The target is the periplasmic component of a mercuric transport protein from Alphaproteobacteria.

Target sequence: MKSLLYATVSAIYLLAPGAVFAAEKTVRIEVTGLFCASCPYIAAKAITSVKSAKITDGFYDADRELAQFVVQFDDEVTTVQAIVQSPVEYGYPTTIVEQPPEKS

Starting nanobody, numbered sequentially along the chain: QVQLQESGGGLVQAGDSLRLSCAASGRISSINYMGWFRQAPGKEREFVAASGGGTYLADSVKGRFTISRNNAKNTVYLQMNSLKPEDTAVYYCVALTMSPIGSTSVQRIRAYWGQGTQVTVSS

All structures and binding effects here are predictions from modelled interfaces, and none has been measured.

## Ala111→Leu

Ala111→Leu, in CDR3, moves predicted binding upward. Alanine only grazes Ile55 on a target strand, whereas leucine packs against it, and burying these two hydrophobic side chains probably accounts for the gain. Nearby contacts rearrange too: the binder's Tyr33, Phe37 and Ala50 pick up the target's Ser38, Lys45 and Tyr41, respectively, while its Asn32 and Met98 let go of Tyr41. This variant becomes the parent.

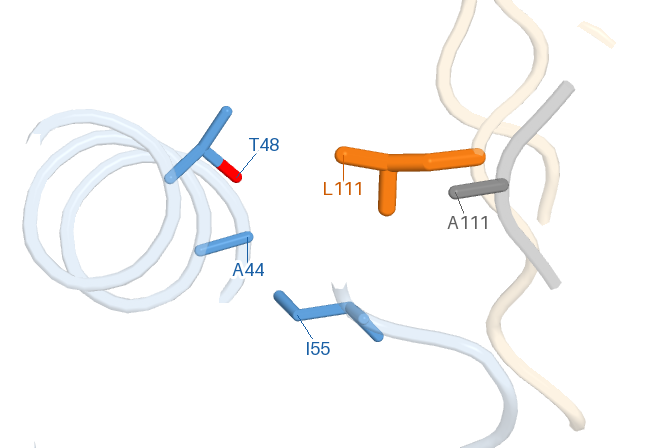
Ala111→Leu, with the old side chain in gray, the new one in orange, and target residues Ala44, Thr48 and Ile55 in blue. Each close-up shows one of several predicted models, with close polar atoms joined by dashes; a bond that most other predictions lack is treated as absent in the text.

## Val106→Ile

With Val106→Ile in CDR3, the binder is expected to hold the target about as strongly as the parent does. Both residues lie against the target's Phe59 and Asp61, so the extra carbon finds no new partner. The binder's Ser105 gains a hydrogen bond to Asp61, to no evident benefit. Valine stays.

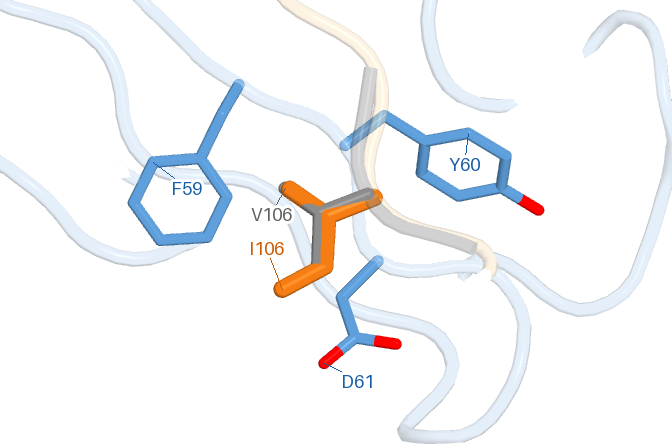
Val106→Ile beside the target's Phe59, Tyr60 and Asp61.

## Ala50→Leu

Modelling suggests that Ala50→Leu, in CDR2, costs affinity. The alanine methyl rests on the target's Tyr41, while leucine gives up that contact and reaches Lys45 instead. I read this as a space too tight for more than a small side chain. A new contact between the binder's Met98 and the target's Tyr60 does not compensate, and alanine is kept.

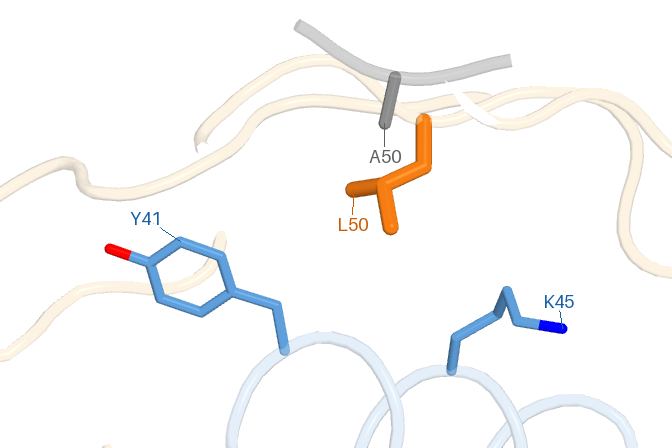
Ala50→Leu with target residues Tyr41 and Lys45.

## Tyr33→Leu

For Tyr33→Leu, in CDR1, predicted binding goes down. Tyrosine touches both Ser38 and Tyr41 of the target, leucine only Tyr41, and it may be a poorer partner for that ring. The binder's Asn32 and Tyr56 gain contacts, but its Phe37 and Ala50 lose some, and its Arg45 loses a hydrogen bond to the backbone of the target's Thr48. The parent stands.

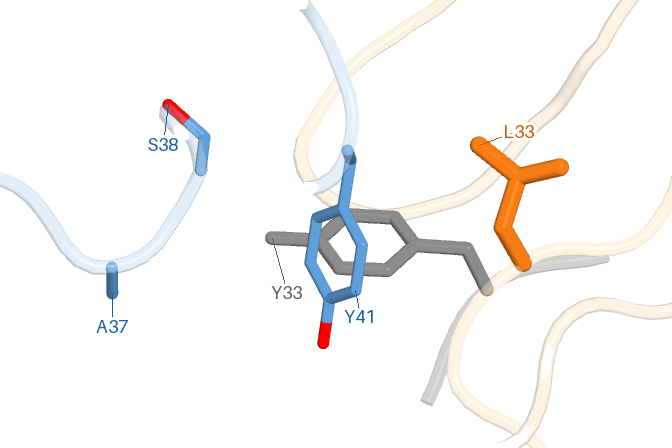
Tyr33→Leu near the target's Ala37, Ser38 and Tyr41.

## Tyr33→Arg

If the same position takes Tyr33→Arg, the binder is predicted to bind less strongly. Arginine also keeps the target's Tyr41 and loses Ser38, while the binder's Met98 picks up the target's Tyr60. A guanidinium group can stack on an aromatic ring, but this flexible, charged side chain forms no salt bridge with the target and seems a poor substitute. Tyrosine remains.

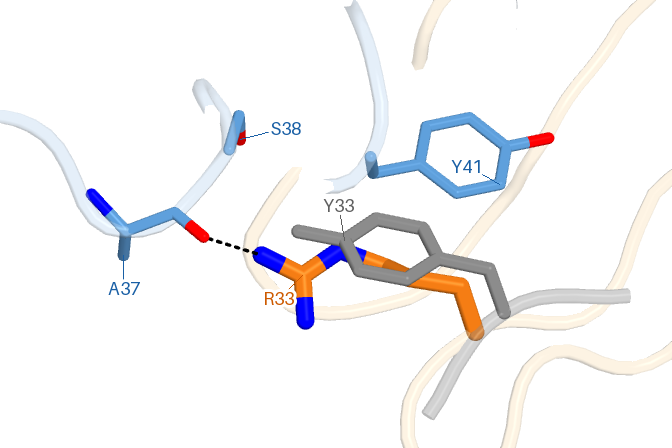
Tyr33→Arg alongside target residues Ala37, Ser38 and Tyr41.

## Ile109→Val

After Ile109→Val in CDR3, the modelled binder retains about the same affinity. Isoleucine hydrogen-bonds backbone to backbone with the target's Gly58 and packs against Gly58, Phe59, Tyr60 and Phe69. Valine keeps everything but Tyr60, and the binder's Ser105 gains a hydrogen bond to the target's Asp61. Both side chains are β-branched and well suited to strand pairing, which may explain the tolerance. The parent keeps isoleucine.

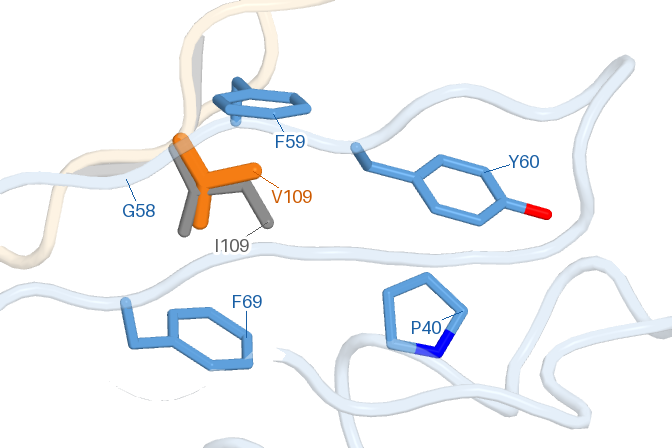
Ile109→Val among the target's Pro40, Gly58, Phe59, Tyr60 and Phe69.

## Gly53→Ser

Gly53→Ser, in CDR2, raises predicted binding. Glycine has no persistent contact with the target, while serine brushes its Ala37 and Ser38, and the binder's Tyr56 now packs against the target's Ile42. These are thin grounds for the gain, so it may also matter that serine restricts a flexible loop while adding little bulk. The new parent carries Ser53 and Leu111.

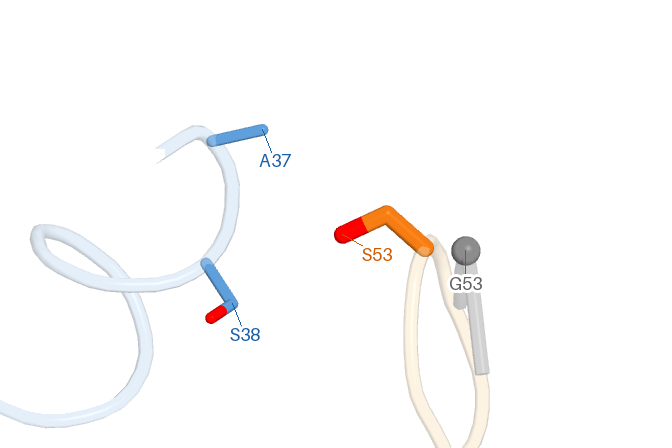
Gly53→Ser next to the target's Ala37 and Ser38.

## Leu96→Trp

Given Leu96→Trp in CDR3, the binder is expected to bind far less strongly. Leucine sits against the target's Tyr41, and tryptophan keeps that contact while adding Ala44 on the same helix. The contacts alone do not explain the drop. My guess is that the two-ring indole is too large to settle comfortably against the helix. The replacement is dropped.

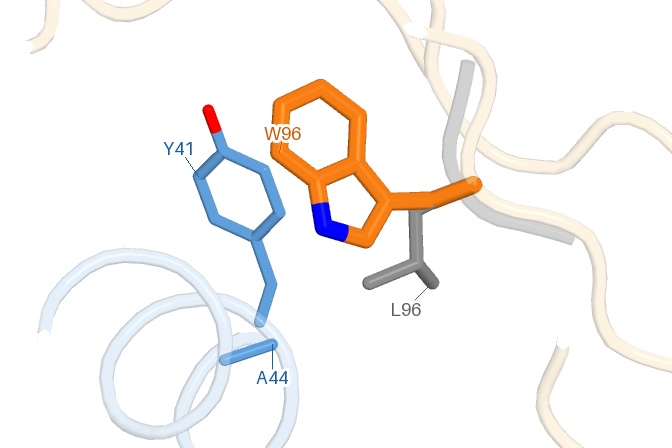
Leu96→Trp with target residues Tyr41 and Ala44.

## Gln107→Ile

The models suggest a large loss of affinity upon Gln107→Ile, in CDR3. The backbone hydrogen bond to the target's Tyr60 survives, and isoleucine adds packing against that residue, although the binder's Tyr33 leaves the target's Ser38. Little here accounts for so large an effect; possibly the loop prefers a polar side chain without β-branching at this point. Glutamine stays.

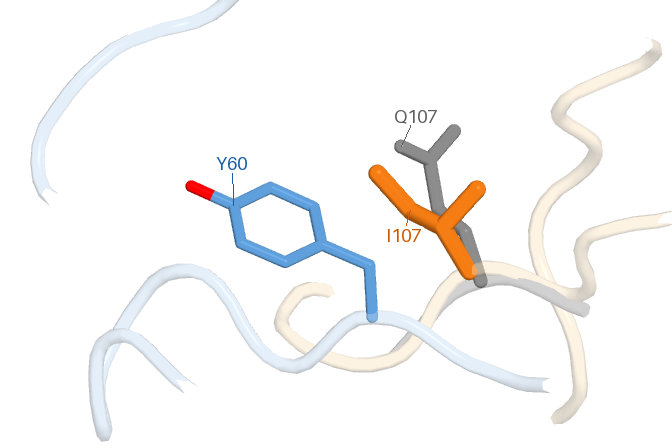
Gln107→Ile beside the target's Tyr60.

## Leu111→Gly

Leu111→Gly sends predicted binding sharply downward. Glycine makes a backbone hydrogen bond with the target's Thr56 but has no side chain to cover Ile55. The binder's Tyr33, Ala50 and Tyr56 all lose packing, while its Asn32 and Met98 return to the target's Tyr41. This largely reverses the rearrangement that came with leucine, suggesting that Leu111 helps seat the whole binder. It is retained.

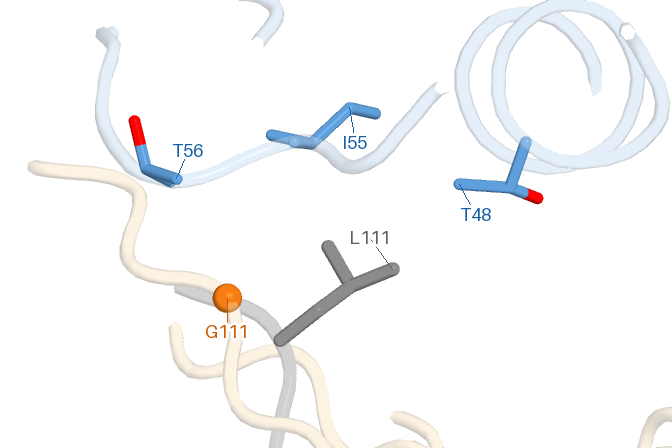
Leu111→Gly near target residues Thr48, Ile55 and Thr56.

## Ala50→Val

With Ala50→Val, the binder is predicted to bind much more weakly. Valine still touches the target's Tyr41, but the binder's Tyr56 loses both its hydrogen bond to the target's Ser38 and its packing against Ile42. Two extra methyl groups close to the backbone may wedge CDR2 away from the helix, which fits the crowding inferred for leucine here. Alanine stays.

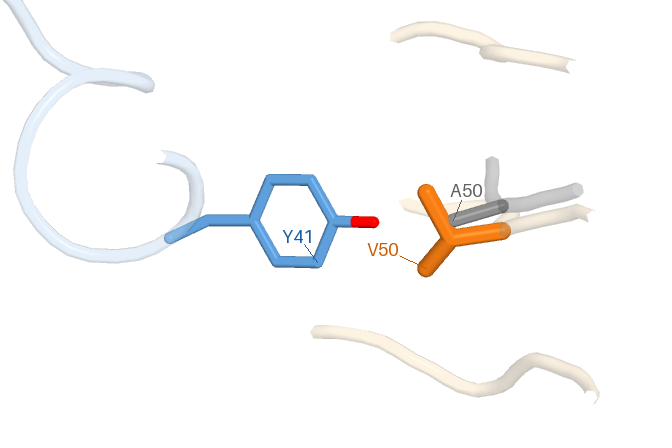
Ala50→Val against the target's Tyr41.

## Tyr33→Met

Modelling indicates that the binder loses affinity with Tyr33→Met. Methionine keeps the target's Tyr41 and loses Ser38, and the binder's Met98 again picks up the target's Tyr60. A pliable hydrophobic chain apparently cannot stand in for the flat, rigid face of tyrosine. The parent is unchanged.

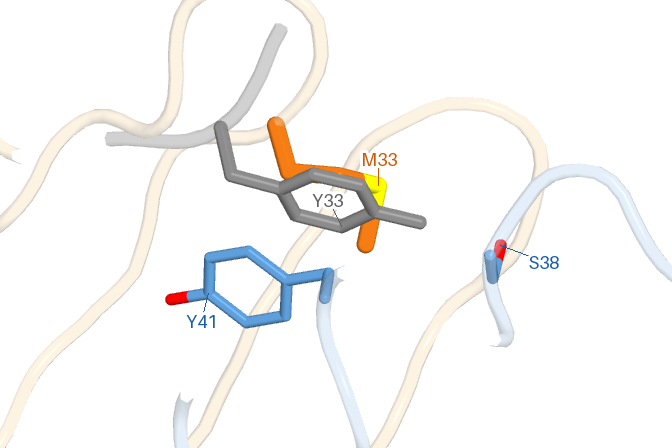
Tyr33→Met with target residues Ser38 and Tyr41.

## Ser53→Phe

For Ser53→Phe, the predicted direction is down. Phenylalanine replaces serine's light touch on the target's Ala37 and Ser38 with firmer packing on Ala37 alone. Elsewhere, the binder's Met98 gains the target's Tyr60, but its Arg108 loses a salt bridge to the target's Asp57. A bulky ring here may shift the binder enough to disturb CDR3. Serine is kept.

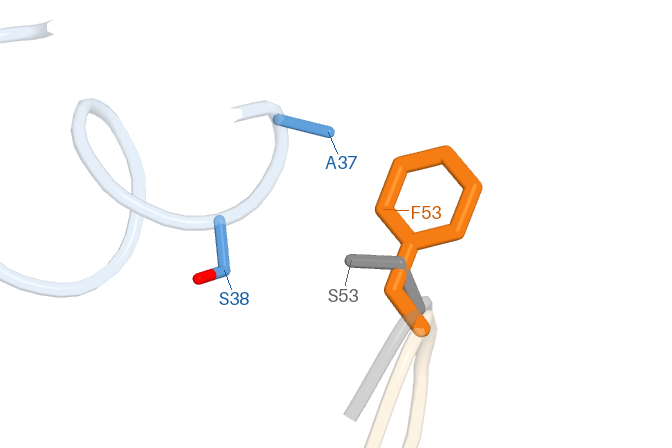
Ser53→Phe beside the target's Ala37 and Ser38.

## Leu96→Ile

If Leu96→Ile is made, the binder is expected to bind far less strongly. Both isomers touch the target's Tyr41, and the only contact lost is between the binder's Tyr33 and the target's Ser38, which hardly explains the size of the effect. Since hydrophobicity barely changes, I suspect shape: a branch at the β-carbon may crowd neighbouring residues. Leucine remains in the parent.

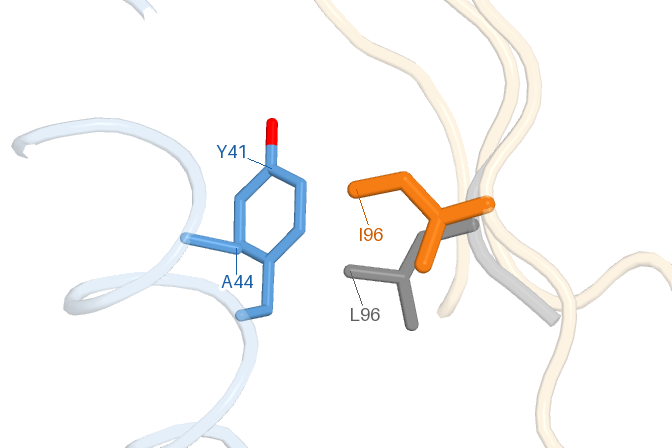
Leu96→Ile near target residues Tyr41 and Ala44.

## Leu96→Phe

The modelled binder gains affinity upon Leu96→Phe. Where leucine touches only the target's Tyr41, phenylalanine spans Pro40, Tyr41 and Ala44. A single flat ring seems to fit this helical surface without tryptophan's bulk or isoleucine's β-branch. The binder's Met98 also gains the target's Tyr60. The improvement comes despite the binder's Tyr33 leaving the target's Ser38 and its Glu44 losing a salt bridge to the target's Lys51. Phe96 joins Ser53 and Leu111 in the parent.

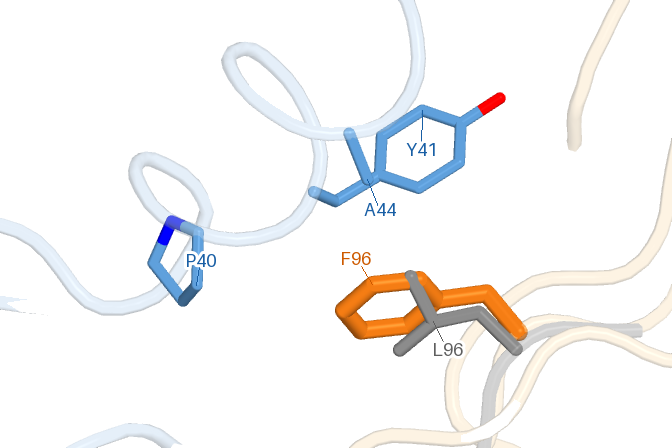
Leu96→Phe with the target's Pro40, Tyr41 and Ala44.

## Leu111→Ser

Leu111→Ser lowers predicted binding. Serine hydrogen-bonds to the backbone of the target's Ile55 through both its own backbone and its hydroxyl, but leucine's packing is gone. The binder's Phe96 shifts from the target's Pro40 toward Thr48, its Ala50 and Ser105 lose contacts, and its Arg45 and Trp113 gain some. As with glycine, hydrogen bonds appear not to repay the loss of hydrophobic burial. Leucine stays.

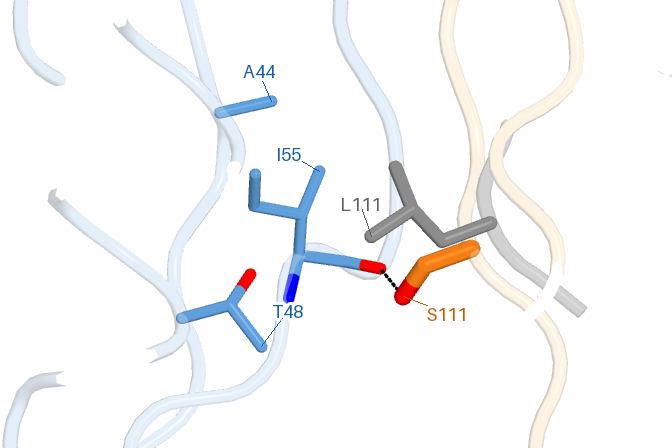
Leu111→Ser among target residues Ala44, Thr48 and Ile55.

## Tyr33→Glu

With Tyr33→Glu, the binder is predicted to hold the target less strongly. Both residues touch only the target's Tyr41, so a lost Ser38 contact cannot be the explanation. More likely the aromatic ring itself matters, and a carboxylate is a poor partner for the electron-rich face of Tyr41. Tyrosine is retained.

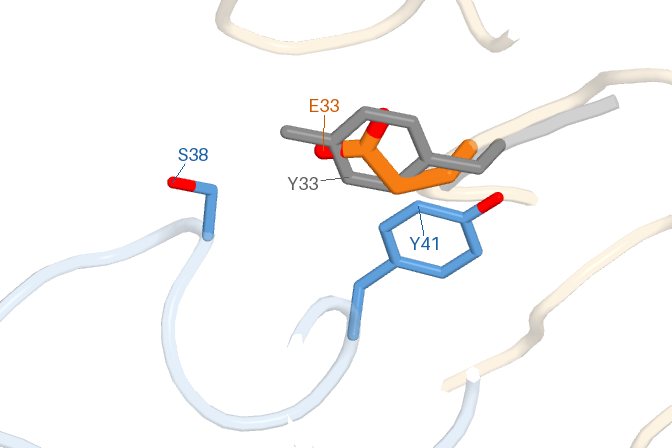
Tyr33→Glu beside the target's Ser38 and Tyr41.

## What this target wants

The best design combines Gly53→Ser, Leu96→Phe and Ala111→Leu. It is predicted to bind far better than the starting nanobody, with a confidently modelled interface.

Final sequence: QVQLQESGGGLVQAGDSLRLSCAASGRISSINYMGWFRQAPGKEREFVAASGSGTYLADSVKGRFTISRNNAKNTVYLQMNSLKPEDTAVYYCVAFTMSPIGSTSVQRIRLYWGQGTQVTVSS

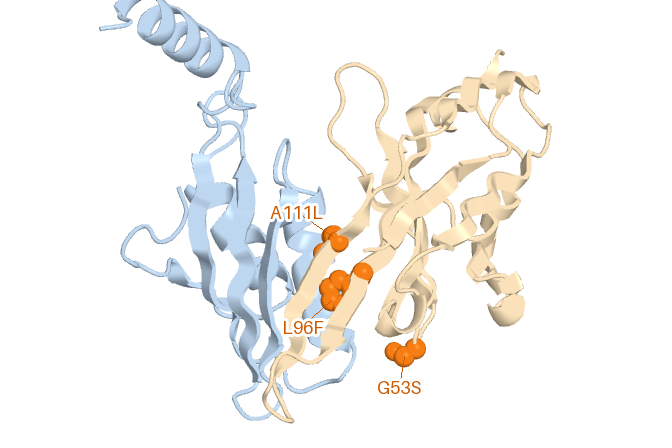
The final complex, with the target in pale blue, the binder in pale orange, and side chains that differ from the start as orange spheres.

The predictions favor a binder that covers two surfaces. The first is helical and centred on the target's Tyr41, which is surrounded by the binder's Tyr33, Ala50, Tyr56 and Phe96. Here the models prefer tyrosine at binder position 33, a single aromatic ring at 96, a methyl group at 50 and a small serine at 53. The framework residues Phe37, Phe47 and Trp113 extend this surface over the target's Lys45 and Thr48, though they were not varied.

The second is the target's strand from Ile55 to Asp61, which CDR3 pairs with through the backbones of Gln107 and Ile109. The predictions favor leucine at binder position 111 to cover Ile55 and glutamine over isoleucine at 107, and they accept valine or isoleucine at 106 and 109. The binder's Arg108 and Ser105, also untested, supply polar partners for the target's Asp57, Asp61 and Asp63.

The models disfavor non-aromatic replacements at binder position 33, larger side chains at 50, a bulky ring at 53, tryptophan or isoleucine at 96, and glycine or serine at 111. Several of these add contacts and still lower predicted binding, so a side chain's fit appears to matter more than how many residues it touches.